Researcher: The target is Protein yippee-like from Pentapetalae, possibly a single domain of it.

Target sequence: MASGDYPLYSCRNCRNPLAFYSDLISTSFKAKSGQAYMFSHVINVVLGKKEDRHMITGLYTIADIYCSNCGEELGWKYVMSYDIKQRYKEGNFIVEKLKILEEN

Starting minibinder: MNEEKILENLKKHFDAELSFDESEDKYHLIVEANEEKHENPELWYEEKAKTLKELFELTVKFFKAQLGTTNPELYKAIFLN

In silico complex, binder last:
């Protein structure tokens, strides 16, 4: 029984499935509601407009992400990093912990 | 390394809390950016270690990787002051 197949994260507002535990790569992020998780892959999200955003760790092109079912603002995608040491973030998704439920 | 000075400096720039978890026999440090000081608070750091020396060695490594080139004055203010 693989742990990544069991824990599923869903939208807290509407229970739309969003991510698997096996795709969780870091908990060292914060968004406006508090702690946020970085996932290598998410499903059932809609990307907002790409824009450059200055973060404490550097400049990035990001797109905010929203639940495809209910429109809840979930976090953002790192589209591009302007600092080579931060390039590992590219293609990964930040999802606010308080916006998701762990399903068993 | 002066762990007490680093912690004091972390608290000036972030929300930082150091505690000791007796059940694990480990120090626990949480450092998070806050909206009052940063428009886009991106950073959450959490780490545990058995000694303050080990804990702060890990902390320096993390913050050097995250800030050392992109926000060097902040890094220096916390870790080299």
């Amino acid at each position: 029984m693989a742990s990544g197949d069991y824990p599923l994260y869903s939208c807290r507002n509407c229970r739309n499935p969003l991510a698997f535990y096996s795709d969780l790569i870091s908990t060292s992020f914060k968004a406006k509601s508090g702690q946020a998780y970085m996932f290598s892959h998410v499903i059932n999200v809609v990307l907002g407009k790409k824009e450059d955003r200055h973060m404490i760790t550097g400049l990035y092109t990001i797109a905010d992400i929203y639940c495809s079912n209910c429109g809840e603002e979930l976090g953002w995608k790192y589209v591009m990093s302007y600092d080579i040491k931060q390039r590992y973030k590219e293609g990964n998704f930040i999802v606010e912990k308080l916006k998701i439920l762990e399903e068993n | 390394m002066n762990e007490e000075k680093i912690l004091e400096n972390l608290k000036k720039h972030f929300d930082a809390e150091l505690s000791f978890d007796e059940s694990e026999d480990k120090y626990h440090l949480i450092v998070e950016a806050n909206e009052e000081k940063h428009e886009n608070p991106e950073l959450w750091y959490e780490e545990k270690a058995k000694t303050l020396k080990e804990l702060f060695e890990l902390t320096v490594k993390f913050f050097k990787a995250q800030l050392g080139t992109t926000n060097p004055e902040l890094y220096k203010a916390i870790f080299l002051n």

Modeller: Every structure and binding outcome here comes from computation, and none has been measured.

Researcher: In the first round, does Glu39→Trp in the binder impair binding?

Modeller: Yes, predicted binding is impaired. Glu39 sits in a loop with no lasting hold on the target, and tryptophan only grazes the target's His54 and Ile56. The large ring probably finds too little to bury itself against. The starting sequence remains the working design.

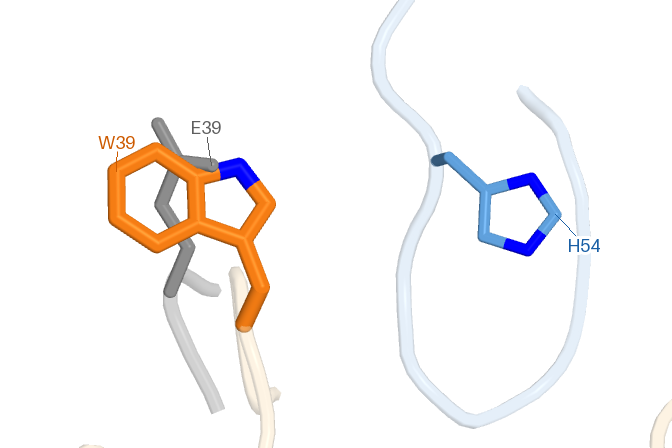
Glu39→Trp beside the target's His54, with the old side chain gray, the new one orange and target residues blue. In every panel, a dashed line is a polar contact in that particular model; only those that persist from model to model count as bonds in the text.

Researcher: Is there any benefit from Pro41→Gln together with Glu42→Ala?

Modeller: None. The pair is a severe predicted liability and is dropped. In this binder loop, Pro41 only brushes the target's Lys30, but Glu42 is deeply involved. It lies against the target's Phe29, Met55 and Thr57, hydrogen-bonds to Thr57 and Tyr78, forms a salt bridge with Lys89 and pairs its backbone with Lys30. The variant has no reliable placement on the target. Losing the carboxylate is a plausible cause, though losing proline's stiffness could also contribute.

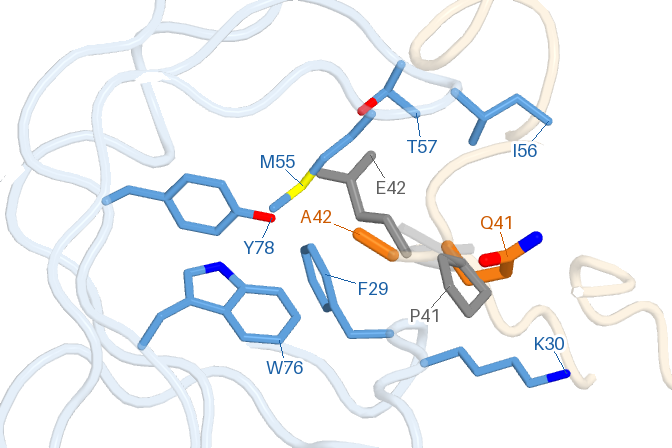
Pro41→Gln and Glu42→Ala, with target residues including Phe29, Lys30, Met55, Thr57 and Tyr78.

Researcher: Would Ala65→Ser be a gain or a loss?

Modeller: Neither, by prediction, so alanine stays. This position in the binder's second helix hydrogen-bonds to the target's Gln86 through its backbone, which serine does equally well. Contacts shift a little elsewhere, but the added hydroxyl finds no partner on the target.

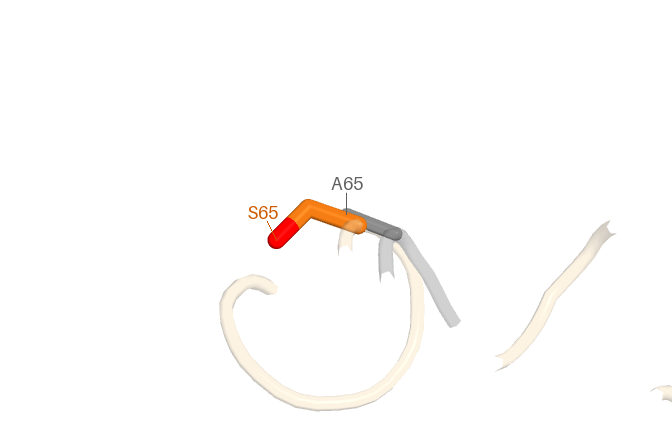
Ala65→Ser, with no target residue near enough to be drawn.

Researcher: Does the Ala33→Ser variant lose or gain affinity relative to the working design?

Modeller: It gains predicted affinity, and Ser33 enters the working design. Both alanine and serine at this loop position make a backbone hydrogen bond to the target's Lys30, so the contacts leave the improvement unexplained.

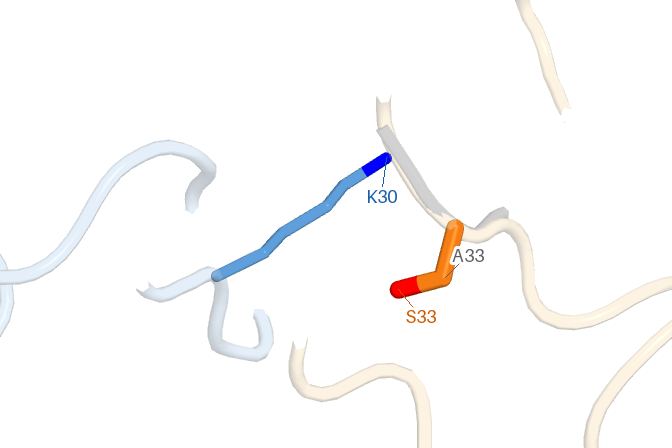
Ala33→Ser next to the target's Lys30.

Researcher: Does Leu43→Phe impair binding?

Modeller: Yes, heavily in the prediction, so leucine stays. The binder's Leu43 rests on Ile56 and Thr57 in a target loop, and with phenylalanine no convincing complex emerges. Both side chains are hydrophobic, which suggests that the trouble is fitting a broad, rigid ring into this space.

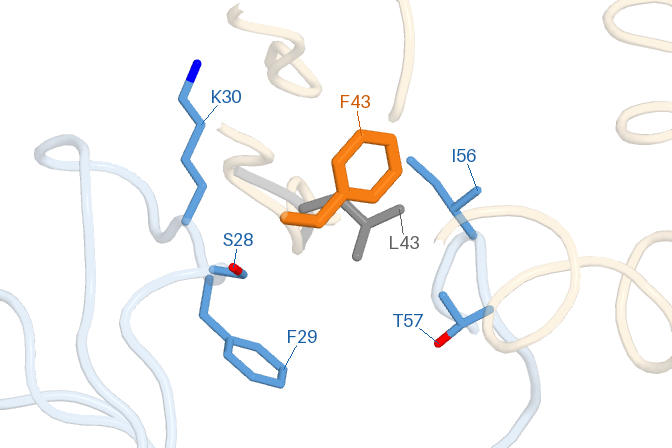
Leu43→Phe among the target's Ser28, Phe29, Lys30, Ile56 and Thr57.

Researcher: Any benefit from Glu42→Lys?

Modeller: No, it is a major predicted liability and is discarded. The modelled binding arrangement becomes uncertain. Glutamate accepts hydrogen bonds from the target's Thr57 and Tyr78 and offsets the charge of Lys89. Lysine's ammonium group cannot accept those bonds and brings a positive charge toward another, so this site probably favors an acid.

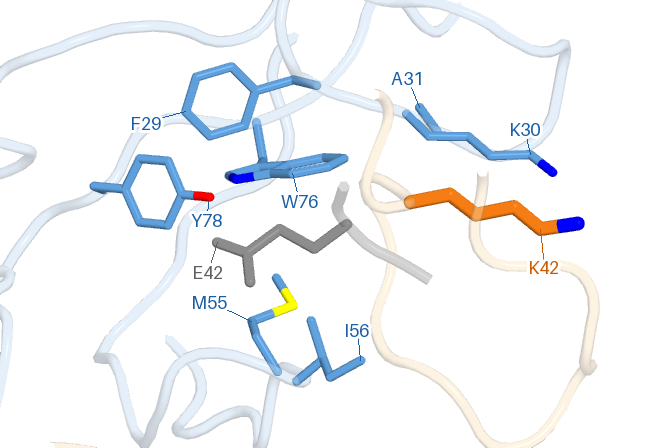
Glu42→Lys laid onto the earlier design's pose, with target residues including Phe29, Lys30, Met55 and Tyr78.

Researcher: Would Phe14→Leu with Trp44→Leu be a gain or a loss?

Modeller: A large predicted loss, and neither is kept. The binder's loop residue Phe14 leans on the target's Ile56, which leucine hardly reaches. Trp44, in the binder's third strand, covers the target's Ser28, Phe29, Lys30 and Gln35. Leu44 loses Lys30 along with the backbone pairing to Ser28, and the binder's Phe62 also leaves Ser28. Smaller side chains seem to loosen the packing, though this round cannot divide the blame.

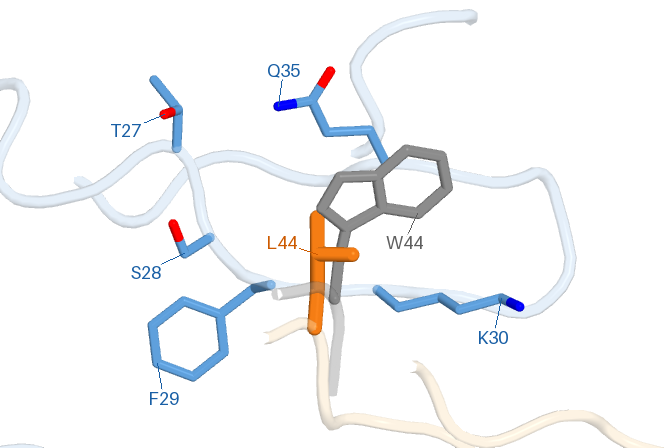
Trp44→Leu against the target's Thr27, Ser28, Phe29, Lys30 and Gln35.

Researcher: Does the Glu42→Asp variant lose or gain affinity?

Modeller: It gains in the prediction, and Asp42 joins the working design. Aspartate keeps the backbone pairing with the target's Lys30, the contact with Met55 and a hydrogen bond to Thr57. It gives up Phe29, Tyr78 and the Lys89 salt bridge, and bonds to the backbone of Ile56 in place of that of Thr57. Some contacts elsewhere fade too, including Trp44's backbone pairing with the target's Ser28. I infer that a shorter acid fits the Ile56–Thr57 loop better, and that the salt bridge is dispensable.

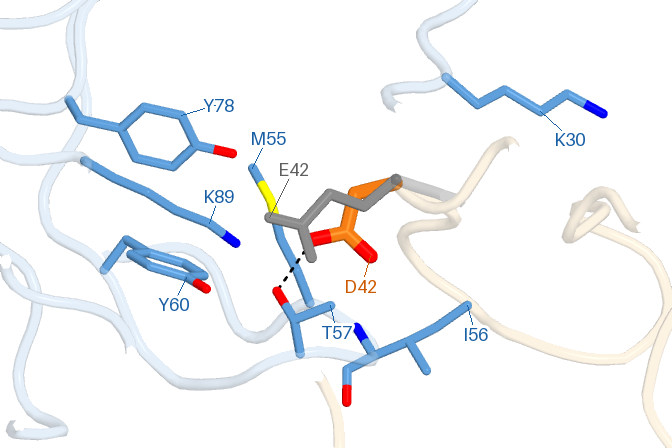
Glu42→Asp, with target residues including Lys30, Met55, Ile56, Thr57, Tyr78 and Lys89.

Researcher: Does Asn71→Ile impair binding?

Modeller: Yes, predicted binding is badly impaired, so asparagine stays. Asn71, in the loop after the binder's second helix, hydrogen-bonds to the backbone of the target's Ile56. Isoleucine offers only nonpolar contact with that residue, and the binder's Leu67 loses touch with the target's Thr57. Covering a backbone polar group while removing its partner is probably costly.

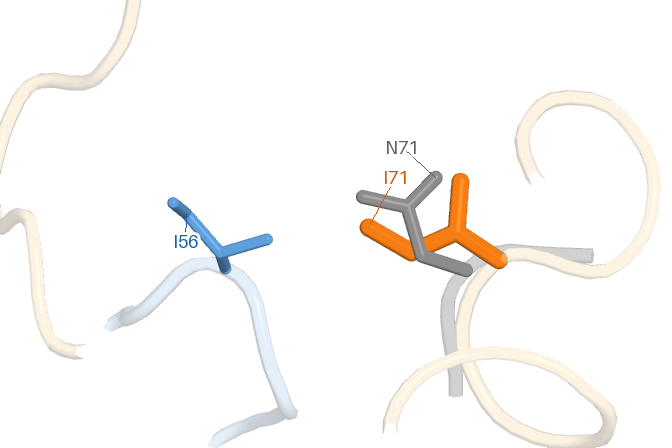
Asn71→Ile beside the target's Ile56.

Researcher: Is there any benefit from Leu43→Val?

Modeller: Yes, a predicted benefit, and the working design takes on Val43. Leucine touches the target's Ile56 and Thr57, while valine touches only Ile56. Taken with the phenylalanine result, this suggests a tight space where a compact hydrophobic side chain sits more comfortably.

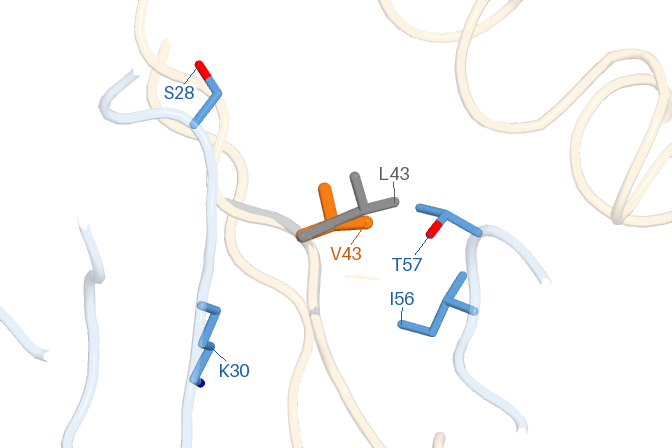
Leu43→Val with the target's Ser28, Lys30, Ile56 and Thr57.

Researcher: Would Pro41→Glu plus Leu74→Gln be a gain or a loss?

Modeller: A steep predicted loss, so both are set aside. Pro41 skims the target's Lys30 and Ile56, and Leu74, in the binder's third helix, only skims Ile56. Yet the variant cannot be placed with confidence. Such light contacts hardly account for that. Either residue might support the binder's own shape, but their effects are not separated here.

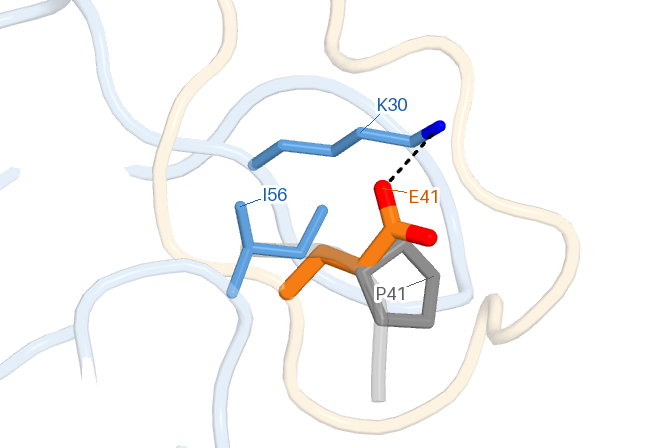
Pro41→Glu near the target's Lys30 and Ile56.

Researcher: Does the Phe14→Ala variant lose or gain affinity?

Modeller: It loses a great deal of predicted affinity, and Phe14 stays. In the working design the ring makes only glancing contact with the target's Ile56, but alanine leaves no dependable complex. The ring may brace the binder residues around Ile56, which would also fit the poor result of the pair containing Leu14.

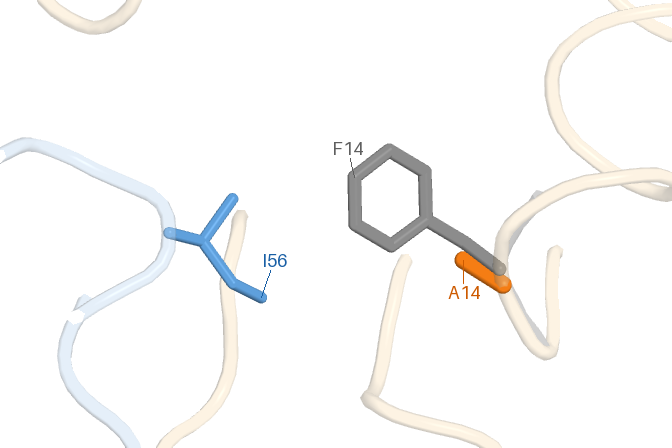
Phe14→Ala laid onto the earlier design's pose, beside the target's Ile56.

Researcher: Does Trp44→Leu on its own impair binding?

Modeller: Yes, the predicted impairment is severe, and tryptophan is retained. Its indole spreads across the target's Ser28, Phe29, Lys30 and Gln35, whereas the leucine variant has no well-defined position. In this working design the substitution is damaging even with Phe14 present, probably because leucine cannot cover so wide a surface.

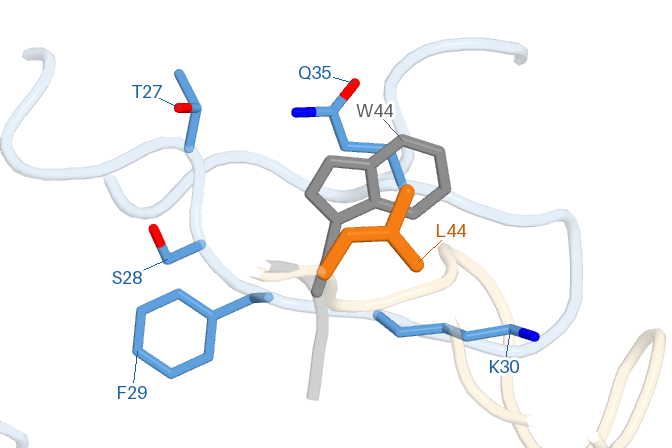
Trp44→Leu laid onto the earlier design's pose, with the target's Thr27, Ser28, Phe29, Lys30 and Gln35.

Researcher: Any benefit from Val43→Gly?

Modeller: None. It is a serious predicted liability, so valine stays. Glycine removes the side chain that meets the target's Ile56 and makes the binder loop more flexible, and the modelled complex becomes unreliable. Shrinking this position apparently helps only while some hydrophobic bulk remains.

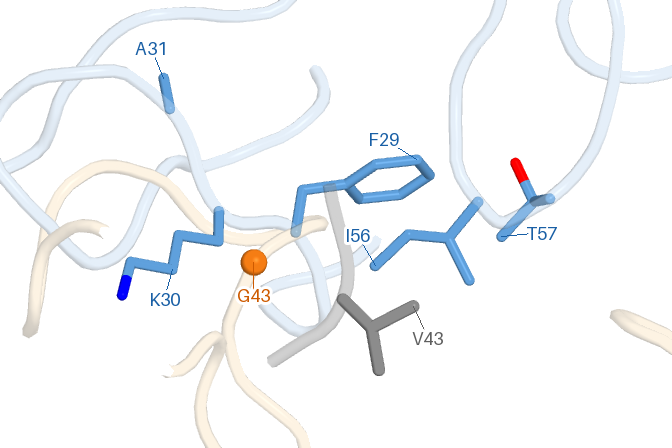
Val43→Gly laid onto the earlier design's pose, with the target's Phe29, Lys30, Ala31, Ile56 and Thr57.

Researcher: Would Pro41→Asp with Val43→Trp be a gain or a loss?

Modeller: A large predicted loss, and the working design is unchanged. Val43 nestles against the target's Ile56, with Pro41 lightly touching Ile56 and Lys30, but the variant has no trustworthy fit. Crowding by tryptophan would agree with the phenylalanine result. Still, every pair that replaces Pro41 also fares badly, so either substitution could be responsible.

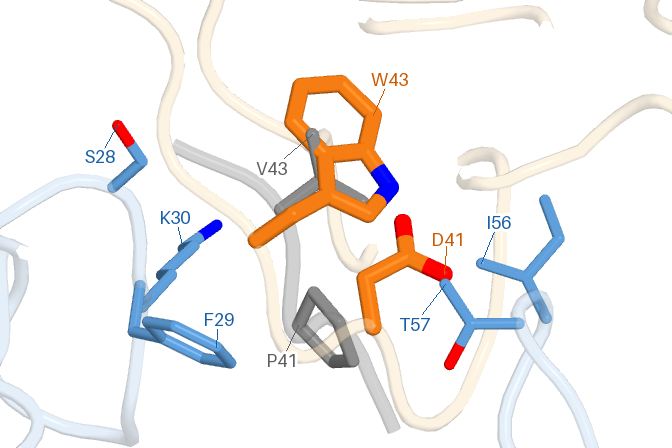
Pro41→Asp and Val43→Trp with the target's Ser28, Phe29, Lys30, Ile56 and Thr57.

Researcher: Does the variant with Asn40→Ile and Gln66→Phe lose or gain affinity?

Modeller: Predicted affinity falls sharply, and neither is carried forward. The binder's loop residue Asn40 lies along the target's Arg53 and Met55 and hydrogen-bonds to the backbone of His54. Gln66, in the binder's second helix, bonds to the target's Tyr88 and Lys89, and through its backbone to Gln86. The variant's placement is unresolved. Nonpolar side chains cannot replace the amides' hydrogen bonds, a likely cause, though I cannot say which site matters more.

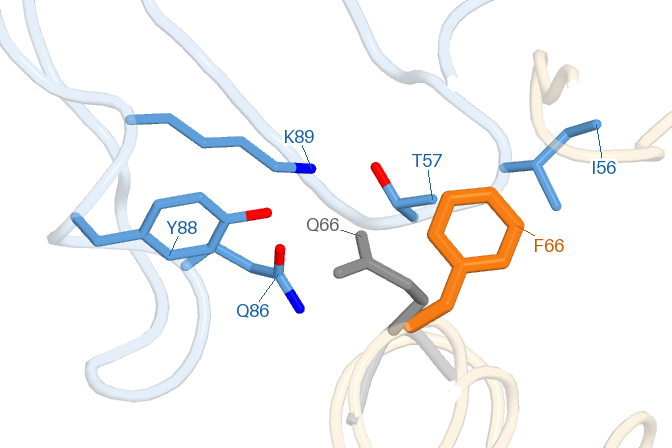
Gln66→Phe laid onto the earlier design's pose, with the target's Ile56, Thr57, Gln86, Tyr88 and Lys89.

Researcher: Does Ser33→Gly impair binding?

Modeller: No, predicted binding is left about intact, and without a gain serine stays. Glycine loses the backbone hydrogen bond to the target's Lys30, and the neighboring Glu32 loses its salt bridge to that lysine. Asp42 also lets go of the target's Ile56 backbone. Meanwhile the binder's Asn40 and Trp44 gain backbone pairings with the target's Ile56 and Ser28, respectively. These changes may roughly cancel.

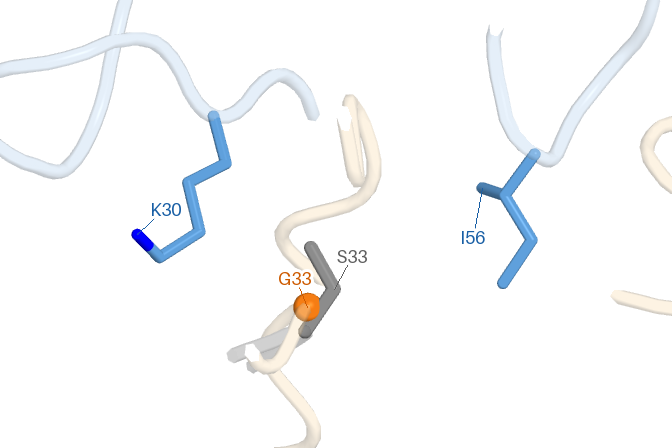
Ser33→Gly with the target's Lys30 and Ile56.

Researcher: Is there any benefit from Ala65→Asp together with Thr70→Ser?

Modeller: Yes, a predicted benefit, and both are adopted. Asp65 keeps the backbone bond to the target's Gln86 and adds a salt bridge to Lys85, which neither alanine nor serine can form. In the following binder loop, Ser70 preserves threonine's hydrogen bond to the backbone of the target's Thr57, loses contact with Gly58 and adds a backbone hydrogen bond to Asp83. The charge pairing, the smaller side chain or both could explain the gain.

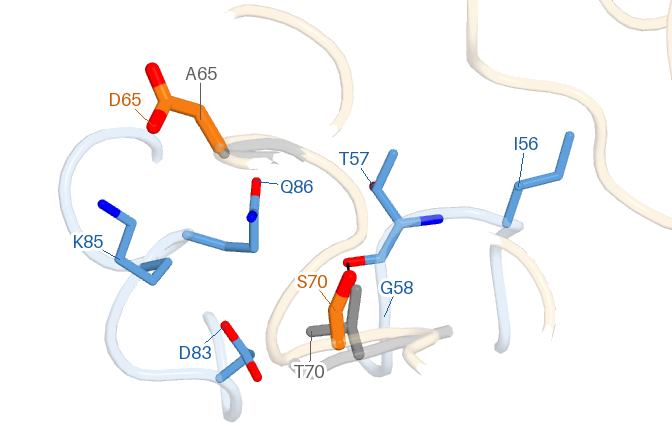
Ala65→Asp and Thr70→Ser, with target residues including Thr57, Gly58, Asp83, Lys85 and Gln86.

Researcher: Which design comes out best overall?

Modeller: That one, carrying Ala33→Ser, Glu42→Asp, Leu43→Val, Ala65→Asp and Thr70→Ser. It is predicted to bind far better than the start, and its interface is modelled with confidence.

Final sequence: MNEEKILENLKKHFDAELSFDESEDKYHLIVESNEEKHENPDVWYEEKAKTLKELFELTVKFFKDQLGTSNPELYKAIFLN

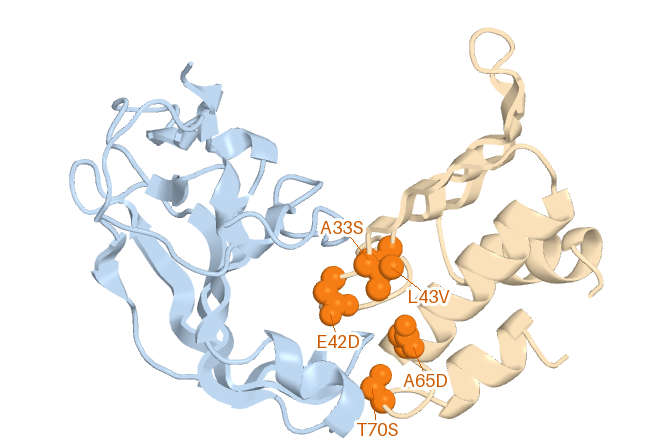
The whole final complex, with the target pale blue, the binder pale orange and side chains that differ from the start as orange spheres.

Researcher: What does this target want from a binder?

Modeller: The predictions favor a close fit around the target's Ile56–Thr57 loop. That means a short acid at binder position 42, a compact hydrophobic residue at 43, and polar side chains that reach the target's backbone, as Asn71 and Ser70 do. His38 and Leu67 add nonpolar contact there. The target's Ser28–Lys30 stretch favors the broad ring of Trp44, and Phe14 is worth keeping despite its slight contact.

With less certainty, since they change only in pairs, the predictions favor Asp65 facing the target's Lys85, the smaller Ser70, the amides of Asn40 and Gln66, and keeping Pro41 and Leu74. They disfavor a positive charge at binder position 42, an aromatic ring or glycine at 43, tryptophan at 39, trimming the rings at 14 or 44, and exchanging Asn71's hydrogen bond for hydrophobic contact.